Interviewer: The starting design is a nanobody against a transcription factor zinc-finger domain-containing protein from Bacillota.

The target sequence is: MVFCPFCEGQGLICKADIVGKNIQIYICEECDSMWKTPKIEKENCYGFGDFMKEIGLKGLWSELQNVERL

The nanobody starts as: QVQLVESGGGLVQAGGSLRLSCAASRRIFVSHNMAWFRQAPGKEREFVAKISSRYGTTTYGDSVKGRFTISRDKGKNTVYLQMDSLKPEDTAVYYCAASGAFSSSTEEEYFKYWGQGTQVTVSS

In silico complex, binder last:
């Protein structure tokens, strides 16, 4: 298990694929902080919503597939 | 399942006040922005107020600005909605909701957790 650095040990990091894109992300299932690599640190975090908007999507969990906890 | 539980609803006369509470699990409270929505009969659910997880920043819907105050008690994992100067138009079911702390949206589709709602009725 990999824990989110923002959630006081309460959030778990998932690996997920973005539907309709060839992009894999790592995302906290609770706070929606996300990473482009498995190196999960506060300093290299993105906001899921902001990132998805930049690639033309809404930033909803229904836009993810193959979601699996690390 | 994560649980949000509202309380404090009831019947109040116009011009009166009520305070709603939303008890959240520790997991939700530390990782989510907390918000109130409301739905009057025959209407769509409407954003009322939000308090952000990280900074405690508050946002209000236009119809409640200056009358309603959202706040929280971190020690109790509880969010409050103080409703003052109530109008009959405020009559609705009030819902507590949570969106991930990294969400900035007030649109309901971005809120992942919802309470069951508490009825507020404002008589004229």
């Amino acid at each position: 298990m990999v824990f989110c650095p923002f959630c006081e040990g309460q959030g778990l990091i998932c690996k997920a694929d973005i539907v309709g894109k060839n992009i894999q992300i790592y995302i906290c299932e609770e706070c929606d902080s996300m990473w482009k690599t498995p190196k999960i640190e506060k300093e290299n975090c993105y906001g899921f919503g902001d990132f998805m908007k930049e690639i033309g999507l809404k930033g909803l969990w229904s836009e993810l597939q193959n979601v699996e906890r690390l | 399942q994560v649980q949000l539980v509202e309380s404090g609803g009831g019947l109040v006369q116009a011009g009166g006040s009520l305070r709603l509470s939303c008890a959240a699990s520790r997991r939700i409270f530390v990782s989510h922005n907390m918000a109130w929505f409301r739905q009057a009969p025959g209407k769509e659910r409407e954003f009322v107020a939000k308090i952000s997880s990280r900074y405690g920043t508050t946002t209000y819907g236009d119809s409640v600005k200056g009358r309603f105050t959202i706040s929280r008690d971190k020690g109790k994992n509880t969010v409050y909605l103080q409703m003052d100067s109530l109008k009959p138009e405020d009559t609705a079911v009030y819902y507590c909701a949570a969106s991930g702390a990294f969400s900035s949206s007030t649109e309901e589709e971005y809120f992942k957790y919802w309470g069951q709602g508490t009825q507020v009725t404002v008589s004229s």

How does it sit?

Designer: Numbered sequentially, without an antibody scheme, its CDR1 loop lies against target Cys7, Glu8, Gln10 and Glu30. CDR3 follows the acidic target stretch from Glu29 to Asp32 and reaches Lys58 and Leu60. All structures and binding effects here are computed, so experiments might show something different.

Interviewer: The first round is Arg26Trp, replacing a CDR1 salt bridge to target Glu8. What happens?

Designer: Predicted binding is greatly reduced. No reliable pose emerges, perhaps because the starting interface depends on that charge pair. The starting design remains the parent sequence, the best so far and the basis for the next substitution.

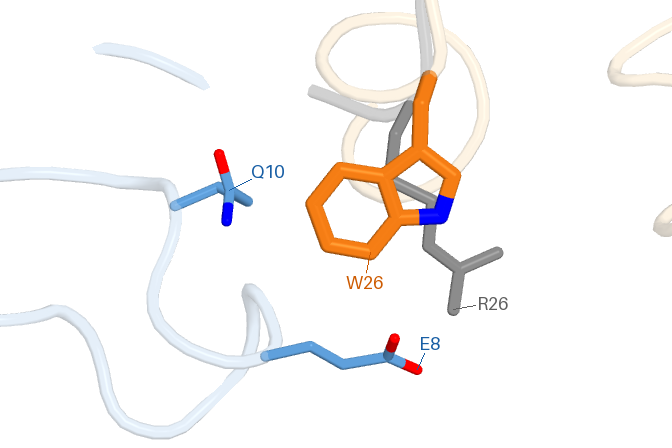
Arg26Trp with target Glu8 and Gln10, showing the old side chain in gray, the new in orange and target residues in blue. Each close-up shows one of several predicted models, with close polar atoms joined by dashes; a bond that most other predictions lack is treated as absent in the text.

Interviewer: What about Ser104Asn, at a CDR3 serine with no steady target contact?

Designer: It is predicted to be helpful and enters the parent sequence. Asn104 hydrogen-bonds to target Asp50, probably because its amide reaches farther than serine's hydroxyl.

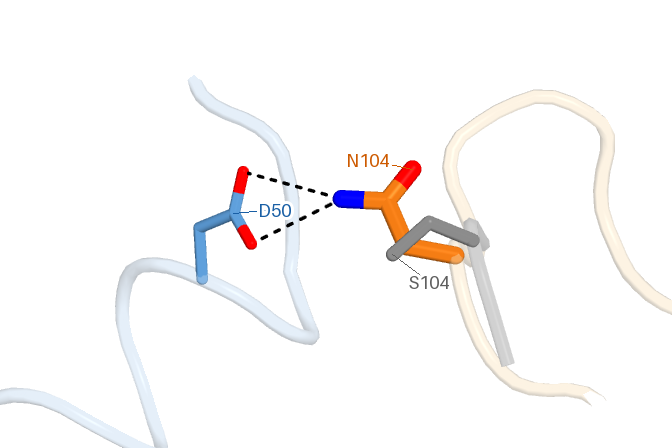
Ser104Asn with target Asp50.

Interviewer: Next is Arg26Trp/Ser103Thr. Arg26 pairs with target Glu8, while Ser103 in CDR3 has no steady partner.

Designer: Predicted binding is improved, and both are kept. Trp26 rests against target Glu8 and Gln10, and Thr103 hydrogen-bonds to target Asp32, although Asn104 loses its bond to target Asp50. Tryptophan was damaging in the earlier prediction, so the altered CDR3 may now hold well enough to accommodate it. Neither substitution can take the credit alone.

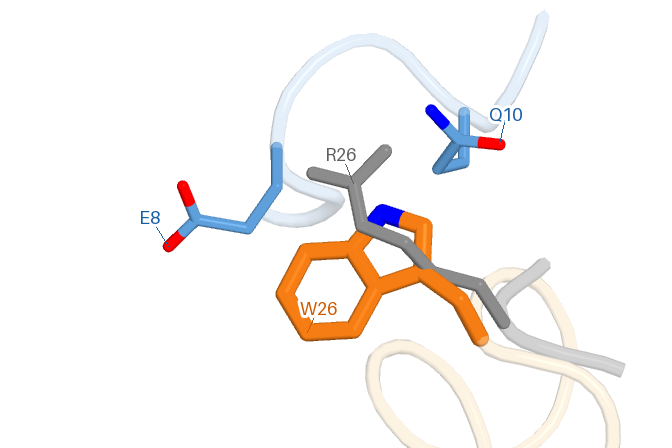
Arg26Trp with target Glu8 and Gln10.

Interviewer: And Thr103Lys, replacing the threonine that bonds to target Asp32?

Designer: That is predicted to destabilize the complex severely, so threonine stays. There is no dependable pose. A positive charge might seem to suit aspartate, but lysine may be too long for the space.

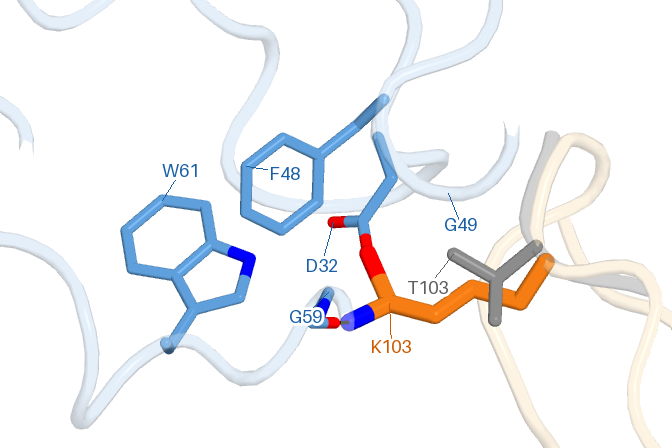
Thr103Lys with target Asp32, Phe48, Gly49, Gly59 and Trp61.

Interviewer: Tyr110 in CDR3 lies against target Lys58, Gly59 and Leu60 and hydrogen-bonds to the Lys58 backbone. How does Tyr110Arg fare?

Designer: It is predicted to be very harmful and is dropped. The nanobody cannot be placed with confidence. Arginine probably gives up the ring's packing while bringing positive charge near the target's lysine.

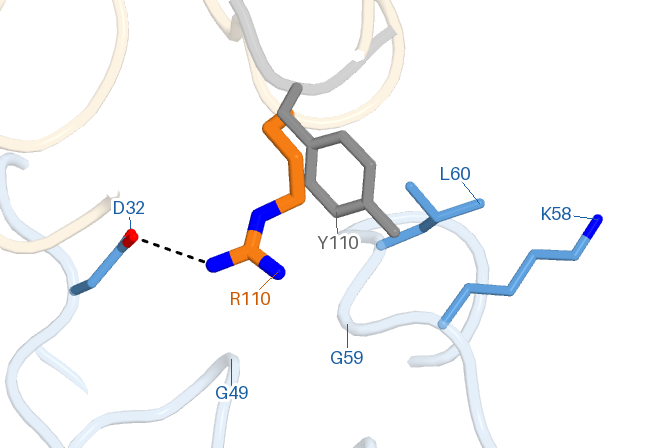
Tyr110Arg with target Asp32, Gly49, Lys58, Gly59 and Leu60.

Interviewer: In CDR1, Ser31 touches target Cys7 and Glu30. What does Ser31Asp do?

Designer: Predicted binding is sharply reduced, and serine remains. No convincing arrangement appears, plausibly because the new carboxylate is repelled by target Glu30.

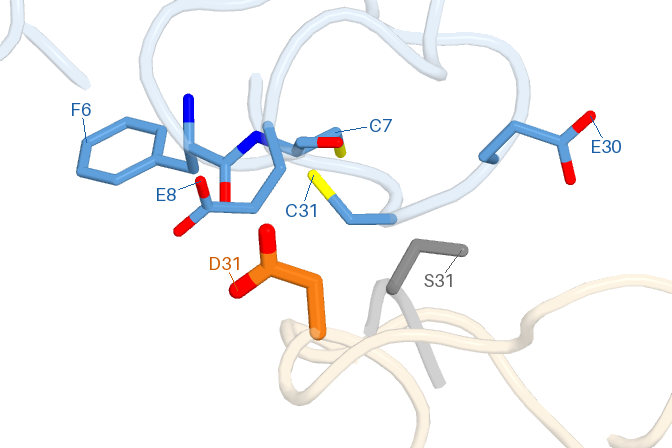
Ser31Asp laid onto the earlier design's pose, with target Phe6, Cys7, Glu8, Glu30 and Cys31.

Interviewer: Ser31Gln/Tyr113Lys changes that same serine, along with a CDR3 tyrosine that hydrogen-bonds to target Glu30.

Designer: The pair is predicted to be highly damaging and is discarded. The pose is unresolved. Glutamine could crowd a tight spot, or lysine could be a poor stand-in for the ring, but their effects cannot be separated.

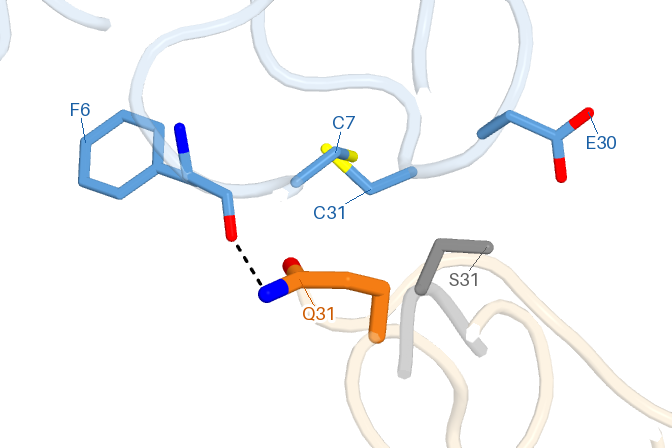
Ser31Gln with target Phe6, Cys7, Glu30 and Cys31.

Interviewer: What of Trp26Arg/Ser31Thr? The tryptophan covers target Glu8 and Gln10, and the serine still meets target Cys7 and Glu30.

Designer: Predicted binding is reduced, so the parent sequence stands. Arg26 regains its salt bridge to target Glu8, and Thr31 keeps serine's partners. Lost aromatic packing or the added methyl group could be responsible, and the contacts do not settle which.

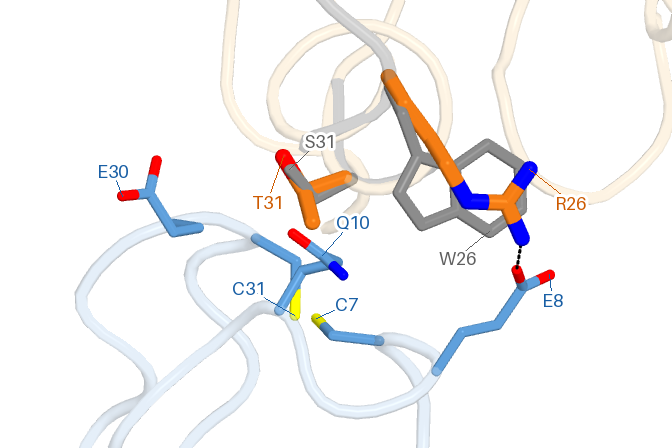
Trp26Arg/Ser31Thr with target Cys7, Glu8, Gln10, Glu30 and Cys31.

Interviewer: Arg27 in CDR1 lies along target Gln10 and Glu30, forming a salt bridge with the latter. What follows from Arg27Ser?

Designer: It is predicted to be harmful, and arginine is retained. Ser27 still touches target Gln10, but the salt bridge goes, and binder Ser31 also loses touch with target Glu30. Arginine's reach and charge seem to hold the loop against that glutamate.

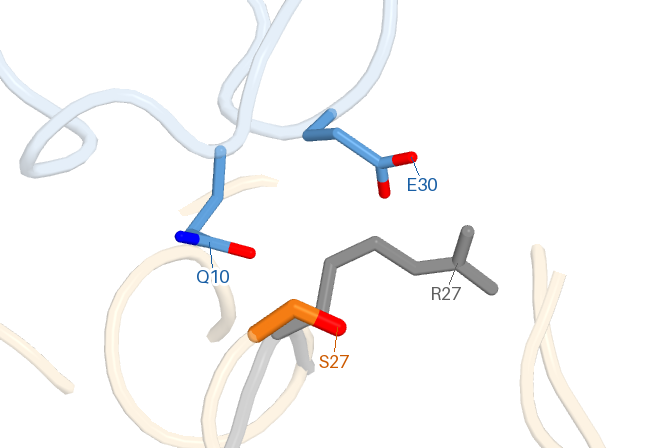
Arg27Ser with target Gln10 and Glu30.

Interviewer: Phe102 in CDR3 nestles among target Phe6, Cys31, Asp32, Ser33, Cys45 and Gly47, with a backbone hydrogen bond to Cys31. What about Phe102Val?

Designer: Predicted binding is greatly reduced, so phenylalanine stays. No trustworthy pose is found. Valine is hydrophobic too, but is probably too short to fill the ring's place and offers no polar bond in exchange.

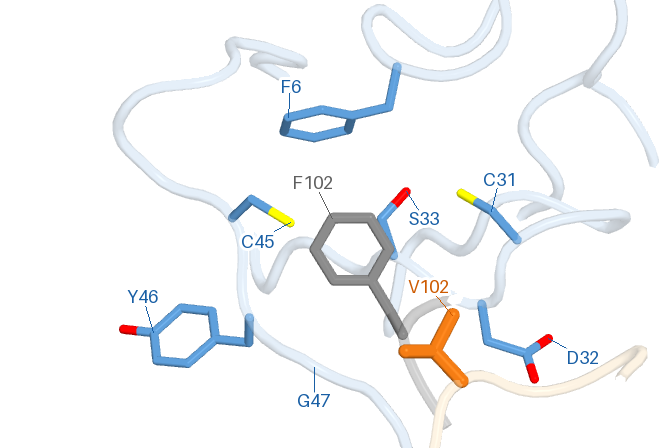
Phe102Val laid onto the earlier design's pose, with target Phe6, Cys31, Asp32, Ser33, Cys45, Tyr46 and Gly47.

Interviewer: Then comes Ala101Glu/Tyr110Arg. Ala101 in CDR3 bonds backbone to backbone with target Cys31, and Tyr110 covers target Lys58 through Leu60.

Designer: Together they are predicted to destabilize the complex strongly, and neither is kept. The binding mode is uncertain. Tyr110Arg already had that effect alone, so this says little about glutamate, though the acidic surroundings are unlikely to suit it.

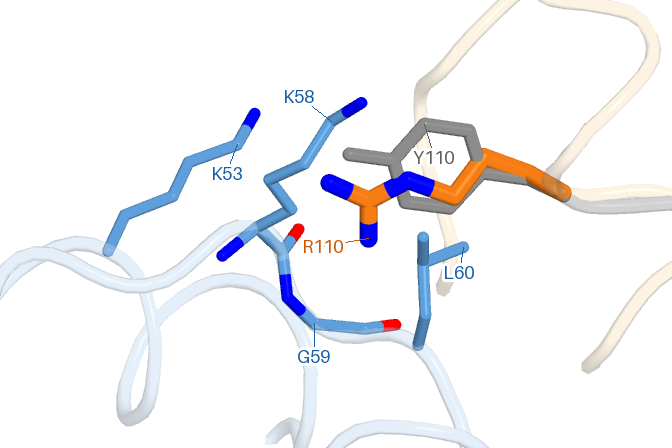
Tyr110Arg laid onto the earlier design's pose, with target Lys53, Lys58, Gly59 and Leu60.

Interviewer: And Tyr113Arg, at the tyrosine hydrogen-bonded to target Glu30?

Designer: It is predicted to be very damaging, leaving the parent sequence as it was. Arg113 does form a salt bridge with target Glu30, but binder Lys112 loses its hydrogen bond to that residue's backbone. The new charge pair may cost more in local fit than it returns.

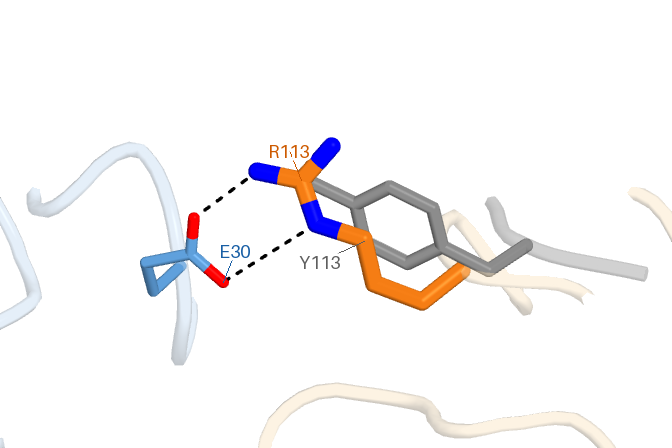
Tyr113Arg with target Glu30.

Interviewer: How about Ala101Asn/Lys112His? Ala101 pairs with the backbone of target Cys31. Lys112 bonds to the backbones of target Glu29 and Glu30 and forms a salt bridge with target Asp32.

Designer: Predicted binding is steeply reduced, and both are set aside. No clear pose remains. Histidine, shorter and mostly neutral, probably cannot reproduce lysine's network, although asparagine may contribute to the loss.

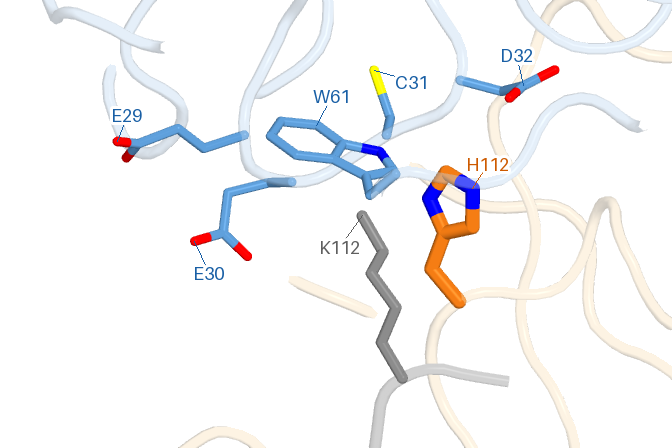
Lys112His with target Glu29, Glu30, Cys31, Asp32 and Trp61.

Interviewer: Ser99 in CDR3 makes no consistent contact with the target. What does Ser99Ile do?

Designer: It is predicted to be advantageous and joins the parent sequence. Ile99 has no steady target contact either, but binder Thr103 now packs against target Asp32 as well as bonding to it. Isoleucine may support the loop's shape from within, though the contacts do not establish that.

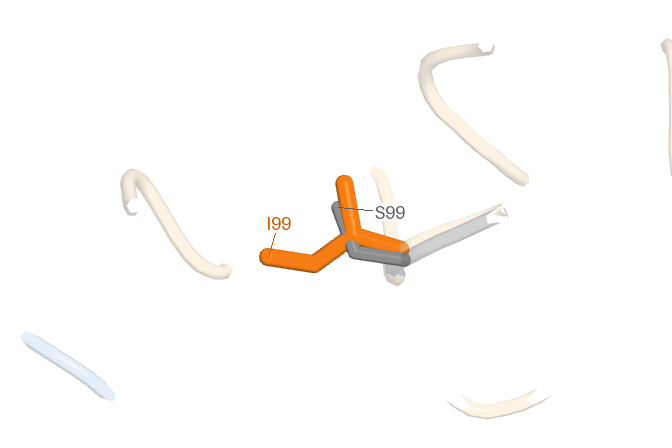
Ser99Ile, with no target residue close enough to draw.

Interviewer: Phe102Asp replaces the ring lying among target Phe6, Cys31 through Ser33, Cys45 and Gly47. What is the result?

Designer: Predicted binding is reduced, and phenylalanine is retained. Asp102 keeps the backbone bond to target Cys31, hydrogen-bonds to target Ser33, and touches both Ser33 and Gly47. Binder Arg54 also comes to rest on target Phe6 and bonds to Ser33. These gains may partly offset the missing ring, which would explain a smaller loss than with valine.

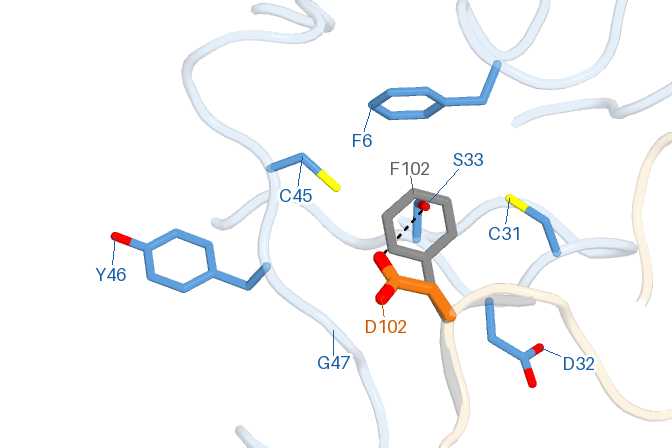
Phe102Asp with target Phe6, Cys31, Asp32, Ser33, Cys45, Tyr46 and Gly47.

Interviewer: And Thr103Ile, where threonine both touches and hydrogen-bonds to target Asp32?

Designer: It is predicted to be severely harmful and is not carried forward. The nanobody has no well-defined placement. Isoleucine branches like threonine but is larger and lacks the hydroxyl. Together with the lysine result, this suggests a preference for a small polar side chain.

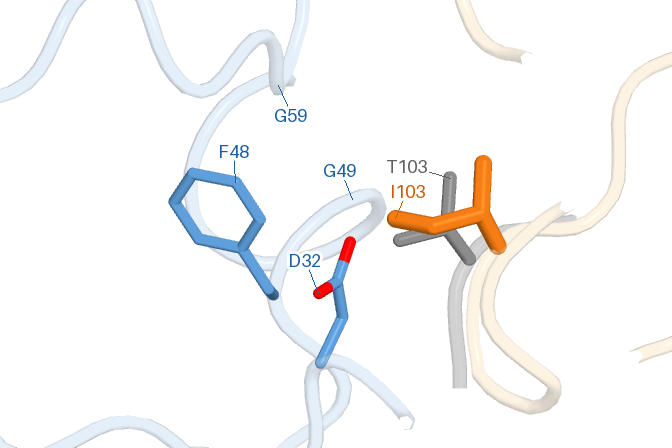
Thr103Ile with target Asp32, Phe48, Gly49 and Gly59.

Interviewer: Which design comes out best overall?

Designer: The one carrying Arg26Trp/Ser99Ile/Ser103Thr/Ser104Asn. Its predicted binding is greatly improved over the start, with moderate confidence in the modelled interface.

Its sequence is: QVQLVESGGGLVQAGGSLRLSCAASWRIFVSHNMAWFRQAPGKEREFVAKISSRYGTTTYGDSVKGRFTISRDKGKNTVYLQMDSLKPEDTAVYYCAAIGAFTNSTEEEYFKYWGQGTQVTVSS

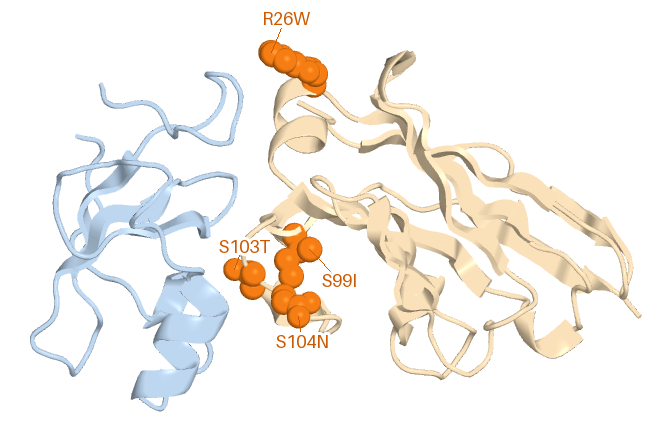
The whole final complex, with the target pale blue, the binder pale orange and side chains that differ from the start as orange spheres.

Interviewer: What does this target want from a binder?

Designer: The predictions favor a CDR3 that pairs its backbone with target Cys31 through positions 101 and 102. They favor aromatic rings at 102 and 110 for packing, a small hydrogen-bonding residue at 103 for target Asp32, and tyrosine at 113 for target Glu30. Binder Arg27 and Lys112 supply well-placed positive charge, although Lys112 is only changed as part of a pair. Isoleucine at 99 appears to help indirectly, while tryptophan at 26 is favored only alongside the CDR3 changes, and Asn104 is retained without a lasting target contact.

The predictions argue against acidic and perhaps bulkier residues at binder position 31, large side chains at 103, and removing the rings at 102, 110 or 113. Although much of this site is acidic, added positive charge at 103, 110 or 113 is predicted to be harmful, so fit appears to matter as much as charge.